User: The target is the putative enoyl-CoA hydratase echA8 from Burkholderiales, possibly just one domain of it.

Target sequence: MSGSLHFARDPADPRIGVLTLSNAGKLNAIGVAMWRELGTLAATLDALQPTLHAVIVRGEGGDFAAGADIAEFPAHRFSTQALRDYHERLVAPALHALLATDVPLVAQIEGGCIGGGLEIAACCDLRIARRGARFGIPIAHLGFRWRPTNLRWC

Starting minibinder: MVRLELGDFAEVTRRLIEALARGEPPLLITDDPGKAIREVIRVLREIYEYYAERGLPLVPWKPPRRRRR

Computed backbone of the complex, before any changes:
């Protein structure tokens, strides 16, 4: 899985950080490396807090994050155990790191916000979406009783 | 999830603050999120600074209902 995160201070107001989700050609699907980078980066934000007041989370191009991650591919015939291990070892730690920071996180949502993208956006403090943005649960997580009504605890 | 339609930025900011005070995770809808997001951050930061200068611990923009771990 490829893709990257890019973090930089906003040139117009350096107290604002901009975290960009990028996986060109894959609608910014959140790959393994991106989940690891996200957890690492989120864990560092509090140390920047005297000069960092908020972080905007957005996607590169016309979508927030709408591509299928590894758990949502048609070959998602991974065992239930393998899917649970993937989420518990990789996805959940990254989402918990987002929830743990005291730096306010604001999701800027355009286009699709689906699967891993929805999970990230739900763990932000605020979500600002363009009219017509699309939100969808991760298909691979339906068997784990993931539901839209549970977004508030993510 | 609180769905807020942006027709008047001042009104959306007020409703955002109210939603945060109720512990409801807000979702703001706009025709121009790039423009709106910085204005919302600016307003919430001003409110935060107002309370911080006065020793008031409430930070509406980062509500206590968030897990503090």

All structures and effects of edits here are inferred by computation, not measured.

What does T30Y+P33K+I37M do to the binder?

Advisor: Thr30 pairs its backbone with target Ala129 and Arg131. Pro33 rests on target Gln108, Glu110 and Arg130, and Ile37 on Ile56, Val106, Gln108 and Ile128. The mutant is a poorer predicted binder, with no reliable placement. The longer side chains may crowd this patch.

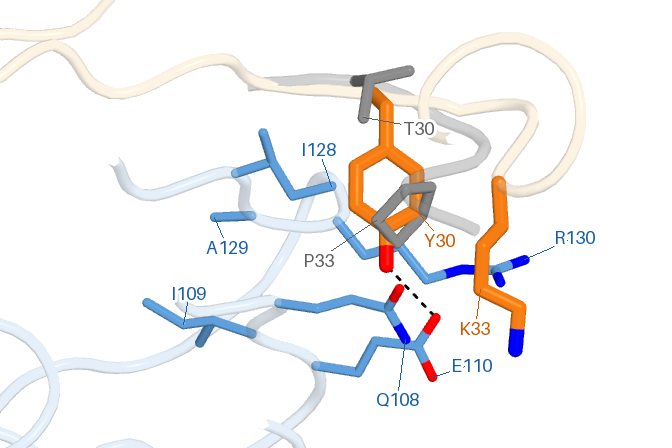
T30Y+P33K near target Gln108, Glu110 and Ile128, with old side chains gray, new ones orange and target residues blue. Here and below, any dashes link polar atoms that lie close in one sampled model; only those that persist from model to model count as bonds in the text.

User: What about I41L+W61V?

Advisor: Ile41 sits against target Ile16, Ala54, Ile56 and Val106, and loop residue Trp61 against Pro104 and Leu126. This gives a poorer predicted binder whose position is uncertain. Both remain hydrophobic, so shape or size may matter.

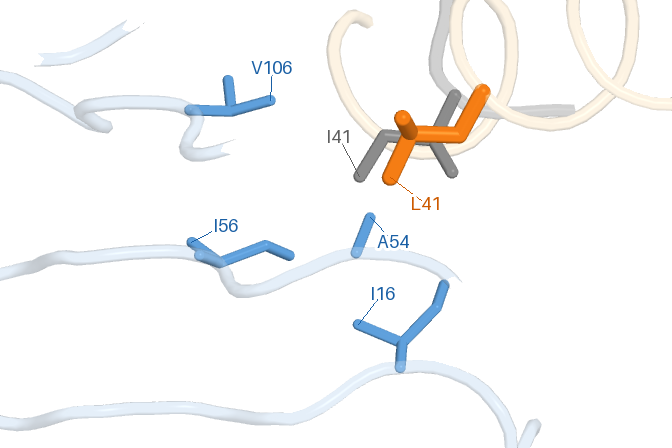
I41L beside target Ile16, Ala54, Ile56 and Val106.

User: And T30K+K62D?

Advisor: Thr30 pairs with the target strand, while Lys62 hydrogen-bonds to target Thr101's backbone and forms a salt bridge with Asp125. The result is a poorer predicted binder, without dependable contacts. Asp62 might repel the target's Asp102 and Asp125.

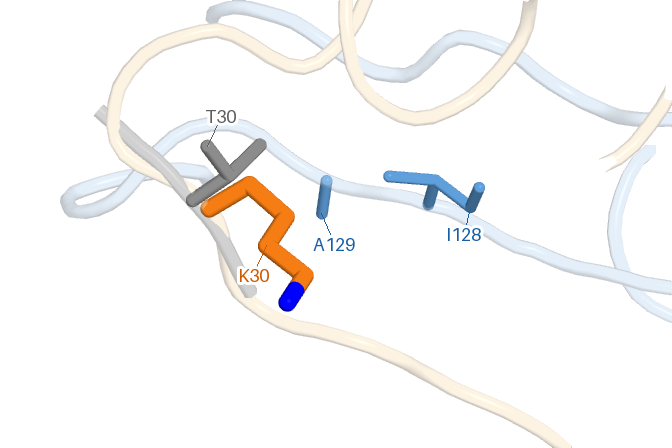
T30K beside target Ile128 and Ala129.

User: How does L28I+A36M+K62I fare?

Advisor: Leu28 pairs with target Arg127 and Ala129 and leans on Ile128, which Ala36 grazes; Lys62 bridges to Asp125. It is a poorer predicted binder than the start, still the running best. No trustworthy arrangement emerges to explain why.

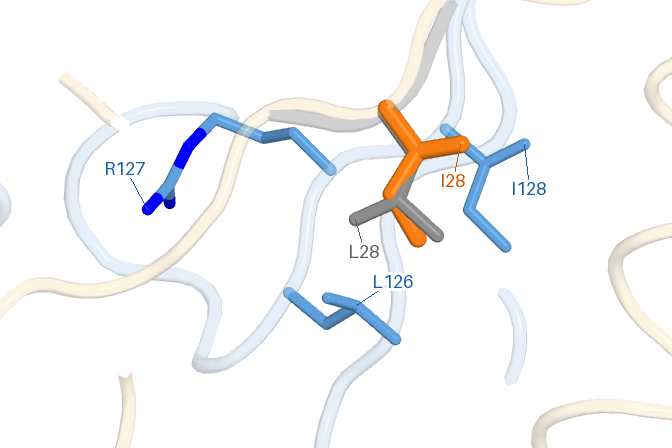
L28I beside target Leu126, Arg127 and Ile128.

User: What happens with P26V+K62M?

Advisor: Pro26, in the binder's second strand, touches target Leu126 and hydrogen-bonds to Arg127; Lys62 holds Asp125. The mutant is a far better predicted binder and becomes the running best. Val26 adds a backbone-to-backbone bond with target Arg127, plausibly because valine has the amide hydrogen proline lacks. Met62 makes no lasting contact, and binder Arg65 takes over the salt bridge. Neither edit is tested alone.

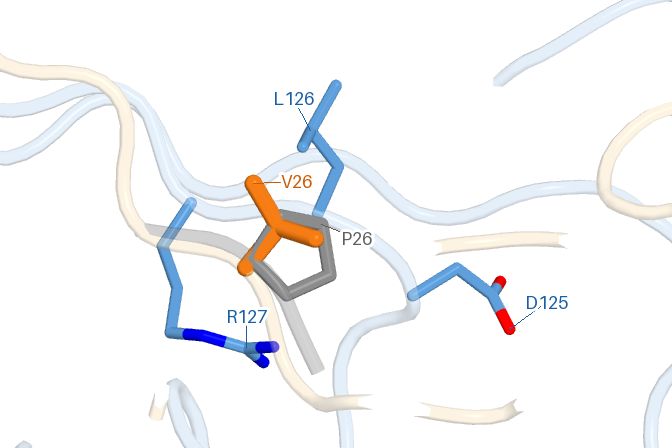
P26V beside target Asp125, Leu126 and Arg127.

User: On that background, P33V+R45A?

Advisor: Pro33 now also covers target Ile128 and Ala129, and Arg45, on the same helix, hydrogen-bonds to His53. This is a poorer predicted binder. Val33 misses Ile128 and Ala129, and Ala45 loses His53, probably loosening the helix at both points.

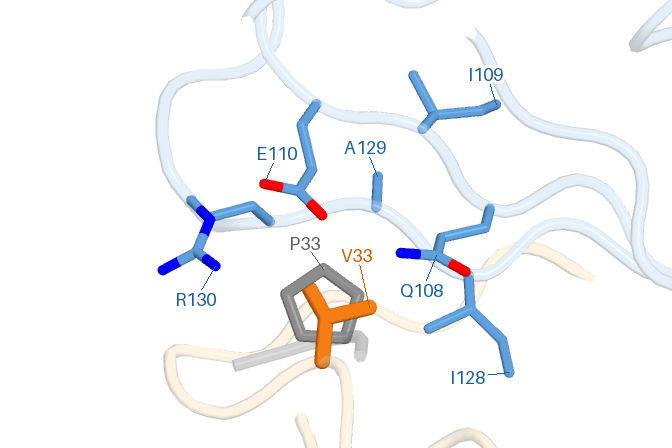
P33V beside target Gln108, Glu110, Ile128 and Arg130.

User: What of W61F+R65Y?

Advisor: Trp61 lies on target Pro104 and Asp125, and Arg65 bridges to Asp125. Predicted binding is about unchanged, so the running best stays. Phe61 keeps only Pro104 and Tyr65 has no stable partner, suggesting the bridge is dispensable.

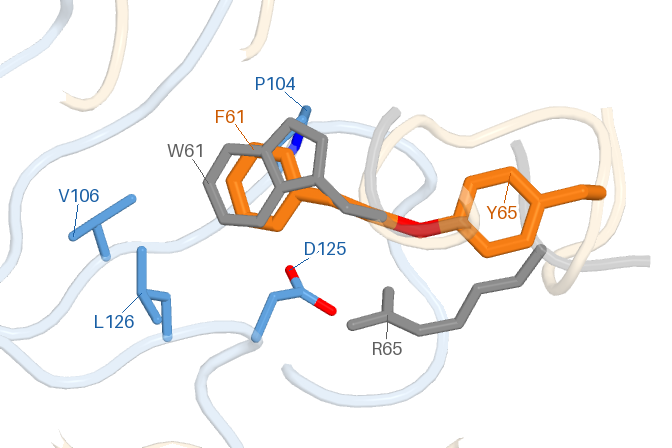
W61F+R65Y near target Pro104 and Asp125, with the old binder overlaid on the new pose.

User: And G23A+D31Y+R42P?

Advisor: Only loop residue Asp31 engages the target, through a backbone bond to Arg130 and a salt bridge with Arg131. A far poorer predicted binder results. Tyr31 still bonds to both, but the charge pairing goes and the binder shifts. Pro42 may also distort its helix.

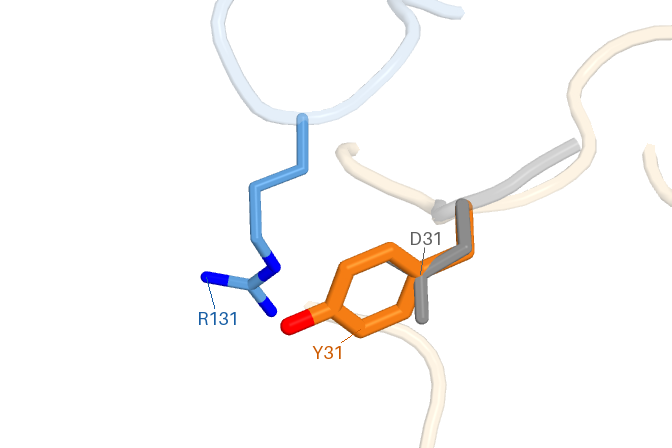
D31Y beside target Arg131.

User: What does L20F+L27F+G34P do?

Advisor: Leu20 brushes target Asp125, Leu27 lies on Arg127 and Phe135, and Gly34 skims Gln108 and Glu110. The mutant is a far poorer predicted binder. Phe20 reaches target Leu126 and Phe27 keeps its partners, but the binder moves and its Pro33 leaves Ile128 and Ala129. Added bulk or stiffness may be responsible.

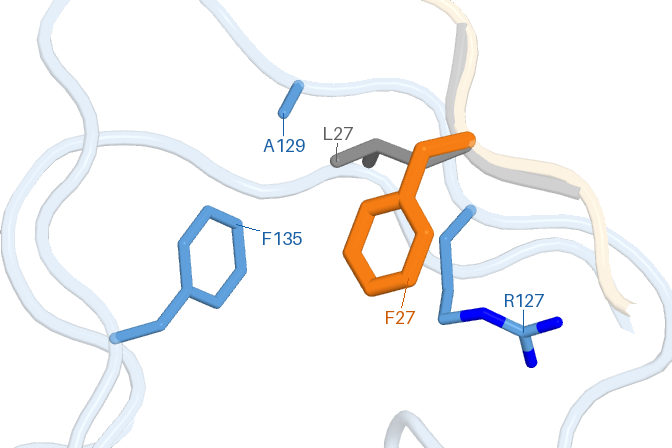
L27F beside target Arg127, Ala129 and Phe135.

User: How about V26E+D32A+R38Q?

Advisor: Val26 contacts target Leu126 and Arg127, Asp32 grazes Arg130, and Arg38 bridges to Asp10 and touches Ile56. This makes a far poorer predicted binder, with no credible docking. A charge beside the target's hydrophobic Leu126 could be costly, as could losing the bridge.

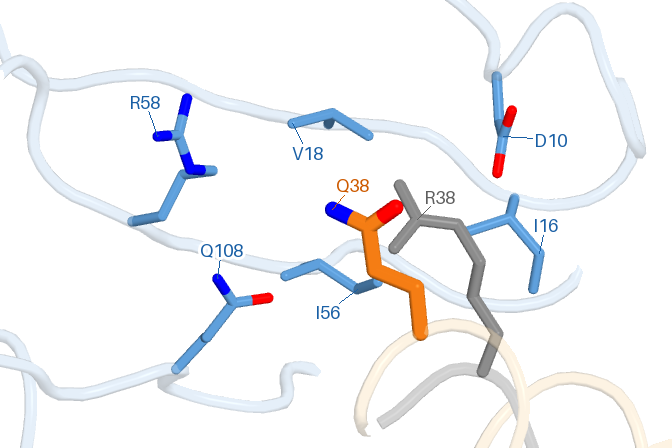
R38Q near target Asp10, Ile16 and Ile56.

User: And V26L+R65W?

Advisor: Val26 pairs with target Arg127, and Arg65 with Asp125. It is a poorer predicted binder. Leu26 still touches target Leu126 but loses the backbone-to-backbone bond, and Trp65 finds no steady partner. Valine's branching near the backbone probably suits the strand better.

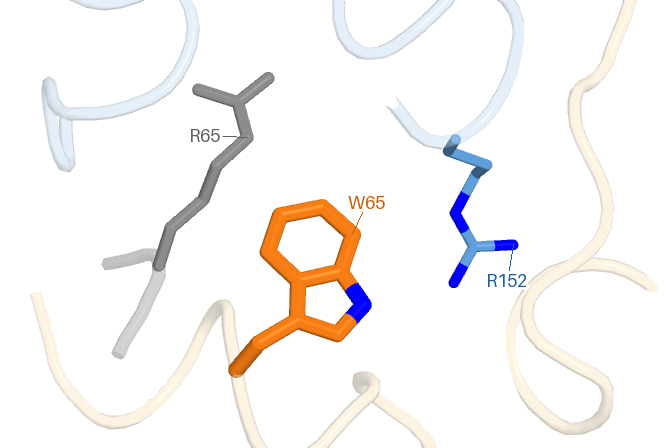
R65W and target Arg152, with the old binder overlaid on the new pose.

User: What about L44F+R45Q?

Advisor: Leu44 just reaches target Leu126, and Arg45 both bonds to and rests on His53. The pair yields a poorer predicted binder. Phe44 adds little, Gln45 keeps only the hydrogen bond, and binder Ile41 leaves target Val106, suggesting a less snug helix.

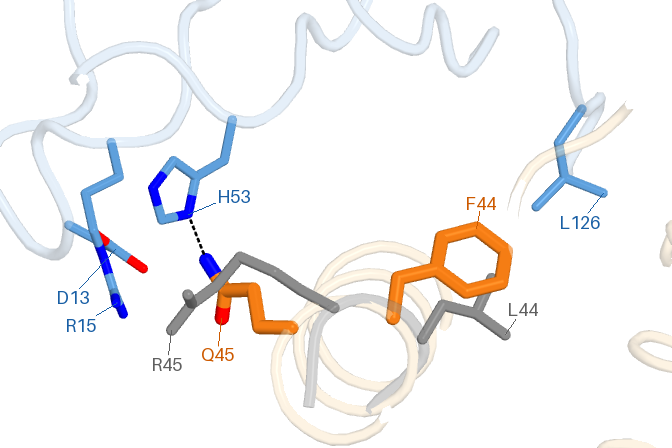
L44F+R45Q near target Arg15, His53 and Leu126.

User: How does L16A+D31E compare?

Advisor: Leu16, in the first helix, grazes target Leu126; Asp31 bridges to Arg131. The mutant is an equally good predicted binder and is not carried forward. Ala16 loses a marginal contact, while Glu31 preserves the bridge, so either acid seems to serve.

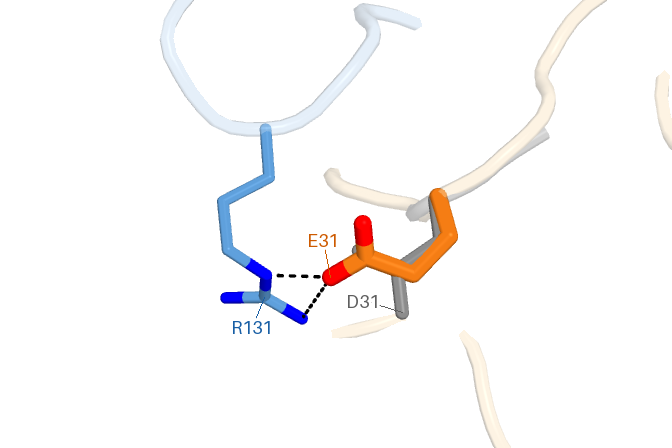
D31E beside target Arg131.

User: And V26E+T30D?

Advisor: Val26 and Thr30 pair with opposite ends of the target strand, from Arg127 to Arg131. Here the mutant is a far poorer predicted binder, and its placement is unreliable. Both acids favor strands less and would sit near target Leu126 or Ile128, which may undo the pairing.

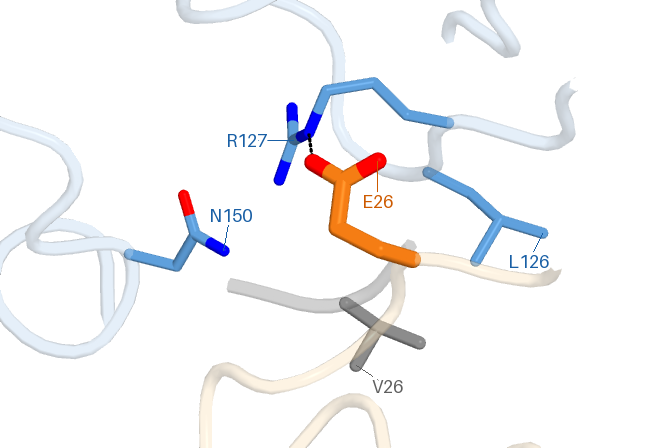
V26E near target Leu126 and Arg127.

User: What does L28A+R45I+W61F do?

Advisor: Leu28 covers target Leu126 and Ile128, Arg45 holds His53, and Trp61 touches Pro104 and Asp125. The outcome is a poorer predicted binder. Ala28 keeps its backbone bonds but loses Leu126, Ile45 touches Arg15 and His53 without a hydrogen bond, and Phe61 disengages. Since Phe61 is tolerated earlier, the other edits are likelier causes.

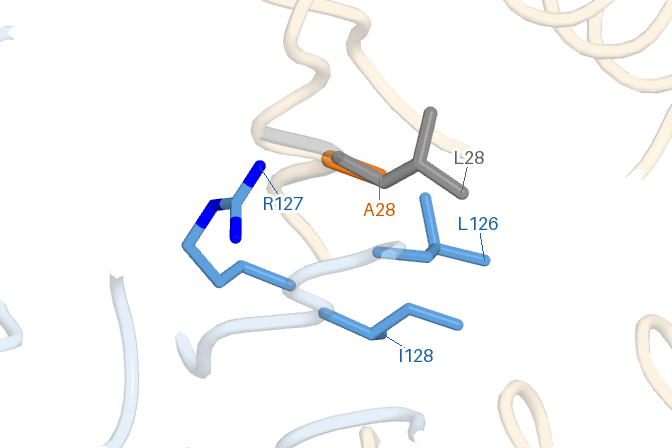
L28A beside target Leu126, Arg127 and Ile128.

User: How about P25A+R65K?

Advisor: Loop residue Pro25 skims target Arg127, and Arg65 bridges to Asp125. The predicted binder is neither better nor poorer, so the running best stands. Lys65 keeps the bridge and adds bonds to target Thr101, Asp102 and Val103, apparently without benefit. Ala25 still only skims.

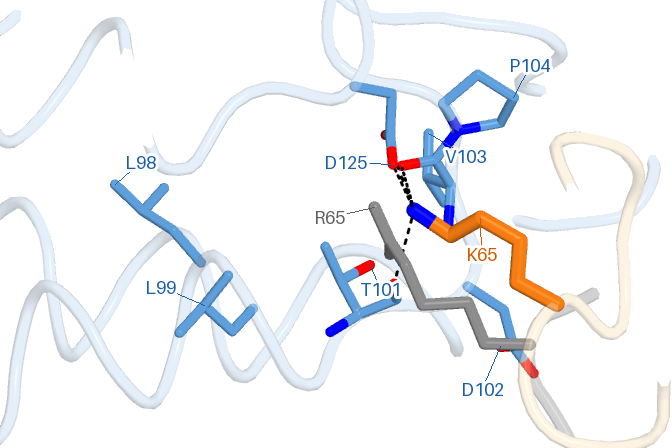
R65K near target Thr101, Asp102, Val103 and Asp125.

User: And R3I+P25Q?

Advisor: Arg3 has no regular target contact, and Pro25 only brushes Arg127. This better predicted binder becomes the running best. Gln25 hydrogen-bonds to target Arg127, a plausible source of the gain, though Ile3, still out of contact, could act through the fold.

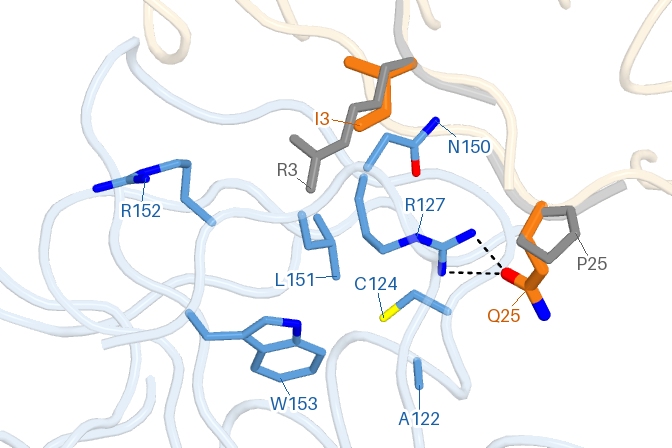
R3I+P25Q with target Ala122, Cys124 and Arg127.

User: What happens with L20Y+R38F+R69L?

Advisor: Leu20 grazes target Asp125, Arg38 bridges to Asp10 and touches Ile16 and Ile56, and Arg69 is free. The mutant is a better predicted binder, and all three edits carry forward. Tyr20 hydrogen-bonds to target Asp125's backbone, while Phe38 lies on Asp10, Ile16 and Ile56; Leu69 stays free. The new bond and hydrophobic cover may outweigh the lost bridge and some lost packing by binder Ile37 and Ile41.

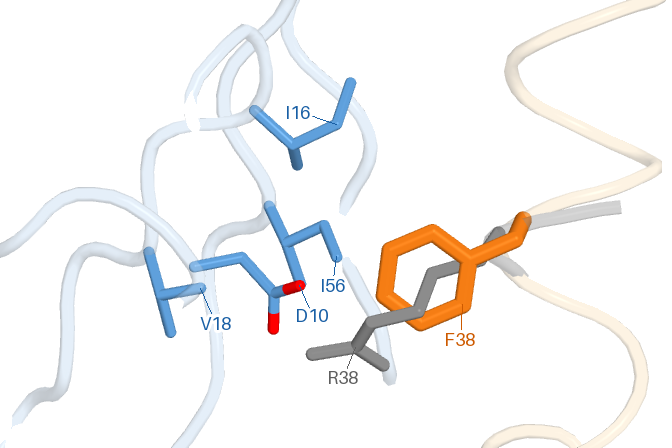
R38F beside target Asp10, Ile16 and Ile56.

User: And R65K+R66K?

Advisor: Arg65 bridges to target Asp125, while Arg66 has no steady partner. As a predicted binder it is about level with the running best, which stays. Lys65 retains the bridge and both lysines reach target Asp102, but these tail contacts seem to matter little.

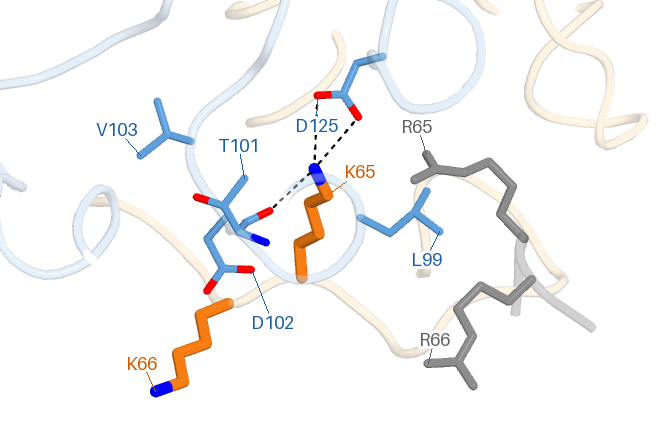
R65K+R66K near target Thr101, Asp102 and Asp125, with the old binder overlaid on the new pose.

User: Which design is best overall, and what does this target want?

Advisor: The best carries R3I+L20Y+P25Q+P26V+R38F+K62M+R69L and is a far better predicted binder than the start, with a confidently modelled interface.

Its sequence is: MVILELGDFAEVTRRLIEAYARGEQVLLITDDPGKAIFEVIRVLREIYEYYAERGLPLVPWMPPRRRRL

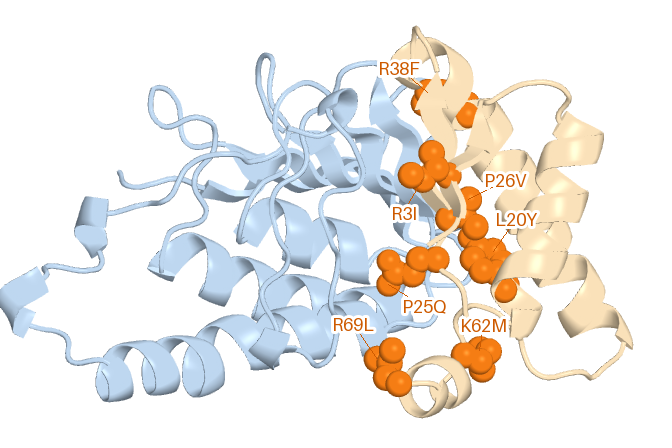
The final complex, with the target pale blue, the binder pale orange and changed side chains as orange spheres.

The predictions favor a binder strand paired along target Arg127 to Arg131, with Val26 and Leu28 covering Leu126 and Ile128, Thr30 completing the pairing, and an acid at 31 meeting Arg131. On the binder's helix, they favor Pro33, hydrophobic Ile37, Phe38 and Ile41 over the target's Ile16, Ile56 and Val106, and Arg45 against His53. Binder Tyr20 and Gln25 supply hydrogen bonds at the edge, while position 65 tolerates several side chains.

The predictions disfavor charge at binder positions 26 and 30, bulk at 30, shrinking Leu28, replacing Pro33 or Arg45, and new prolines in that helix. Because the edits come in groups, each single-position preference remains an inference.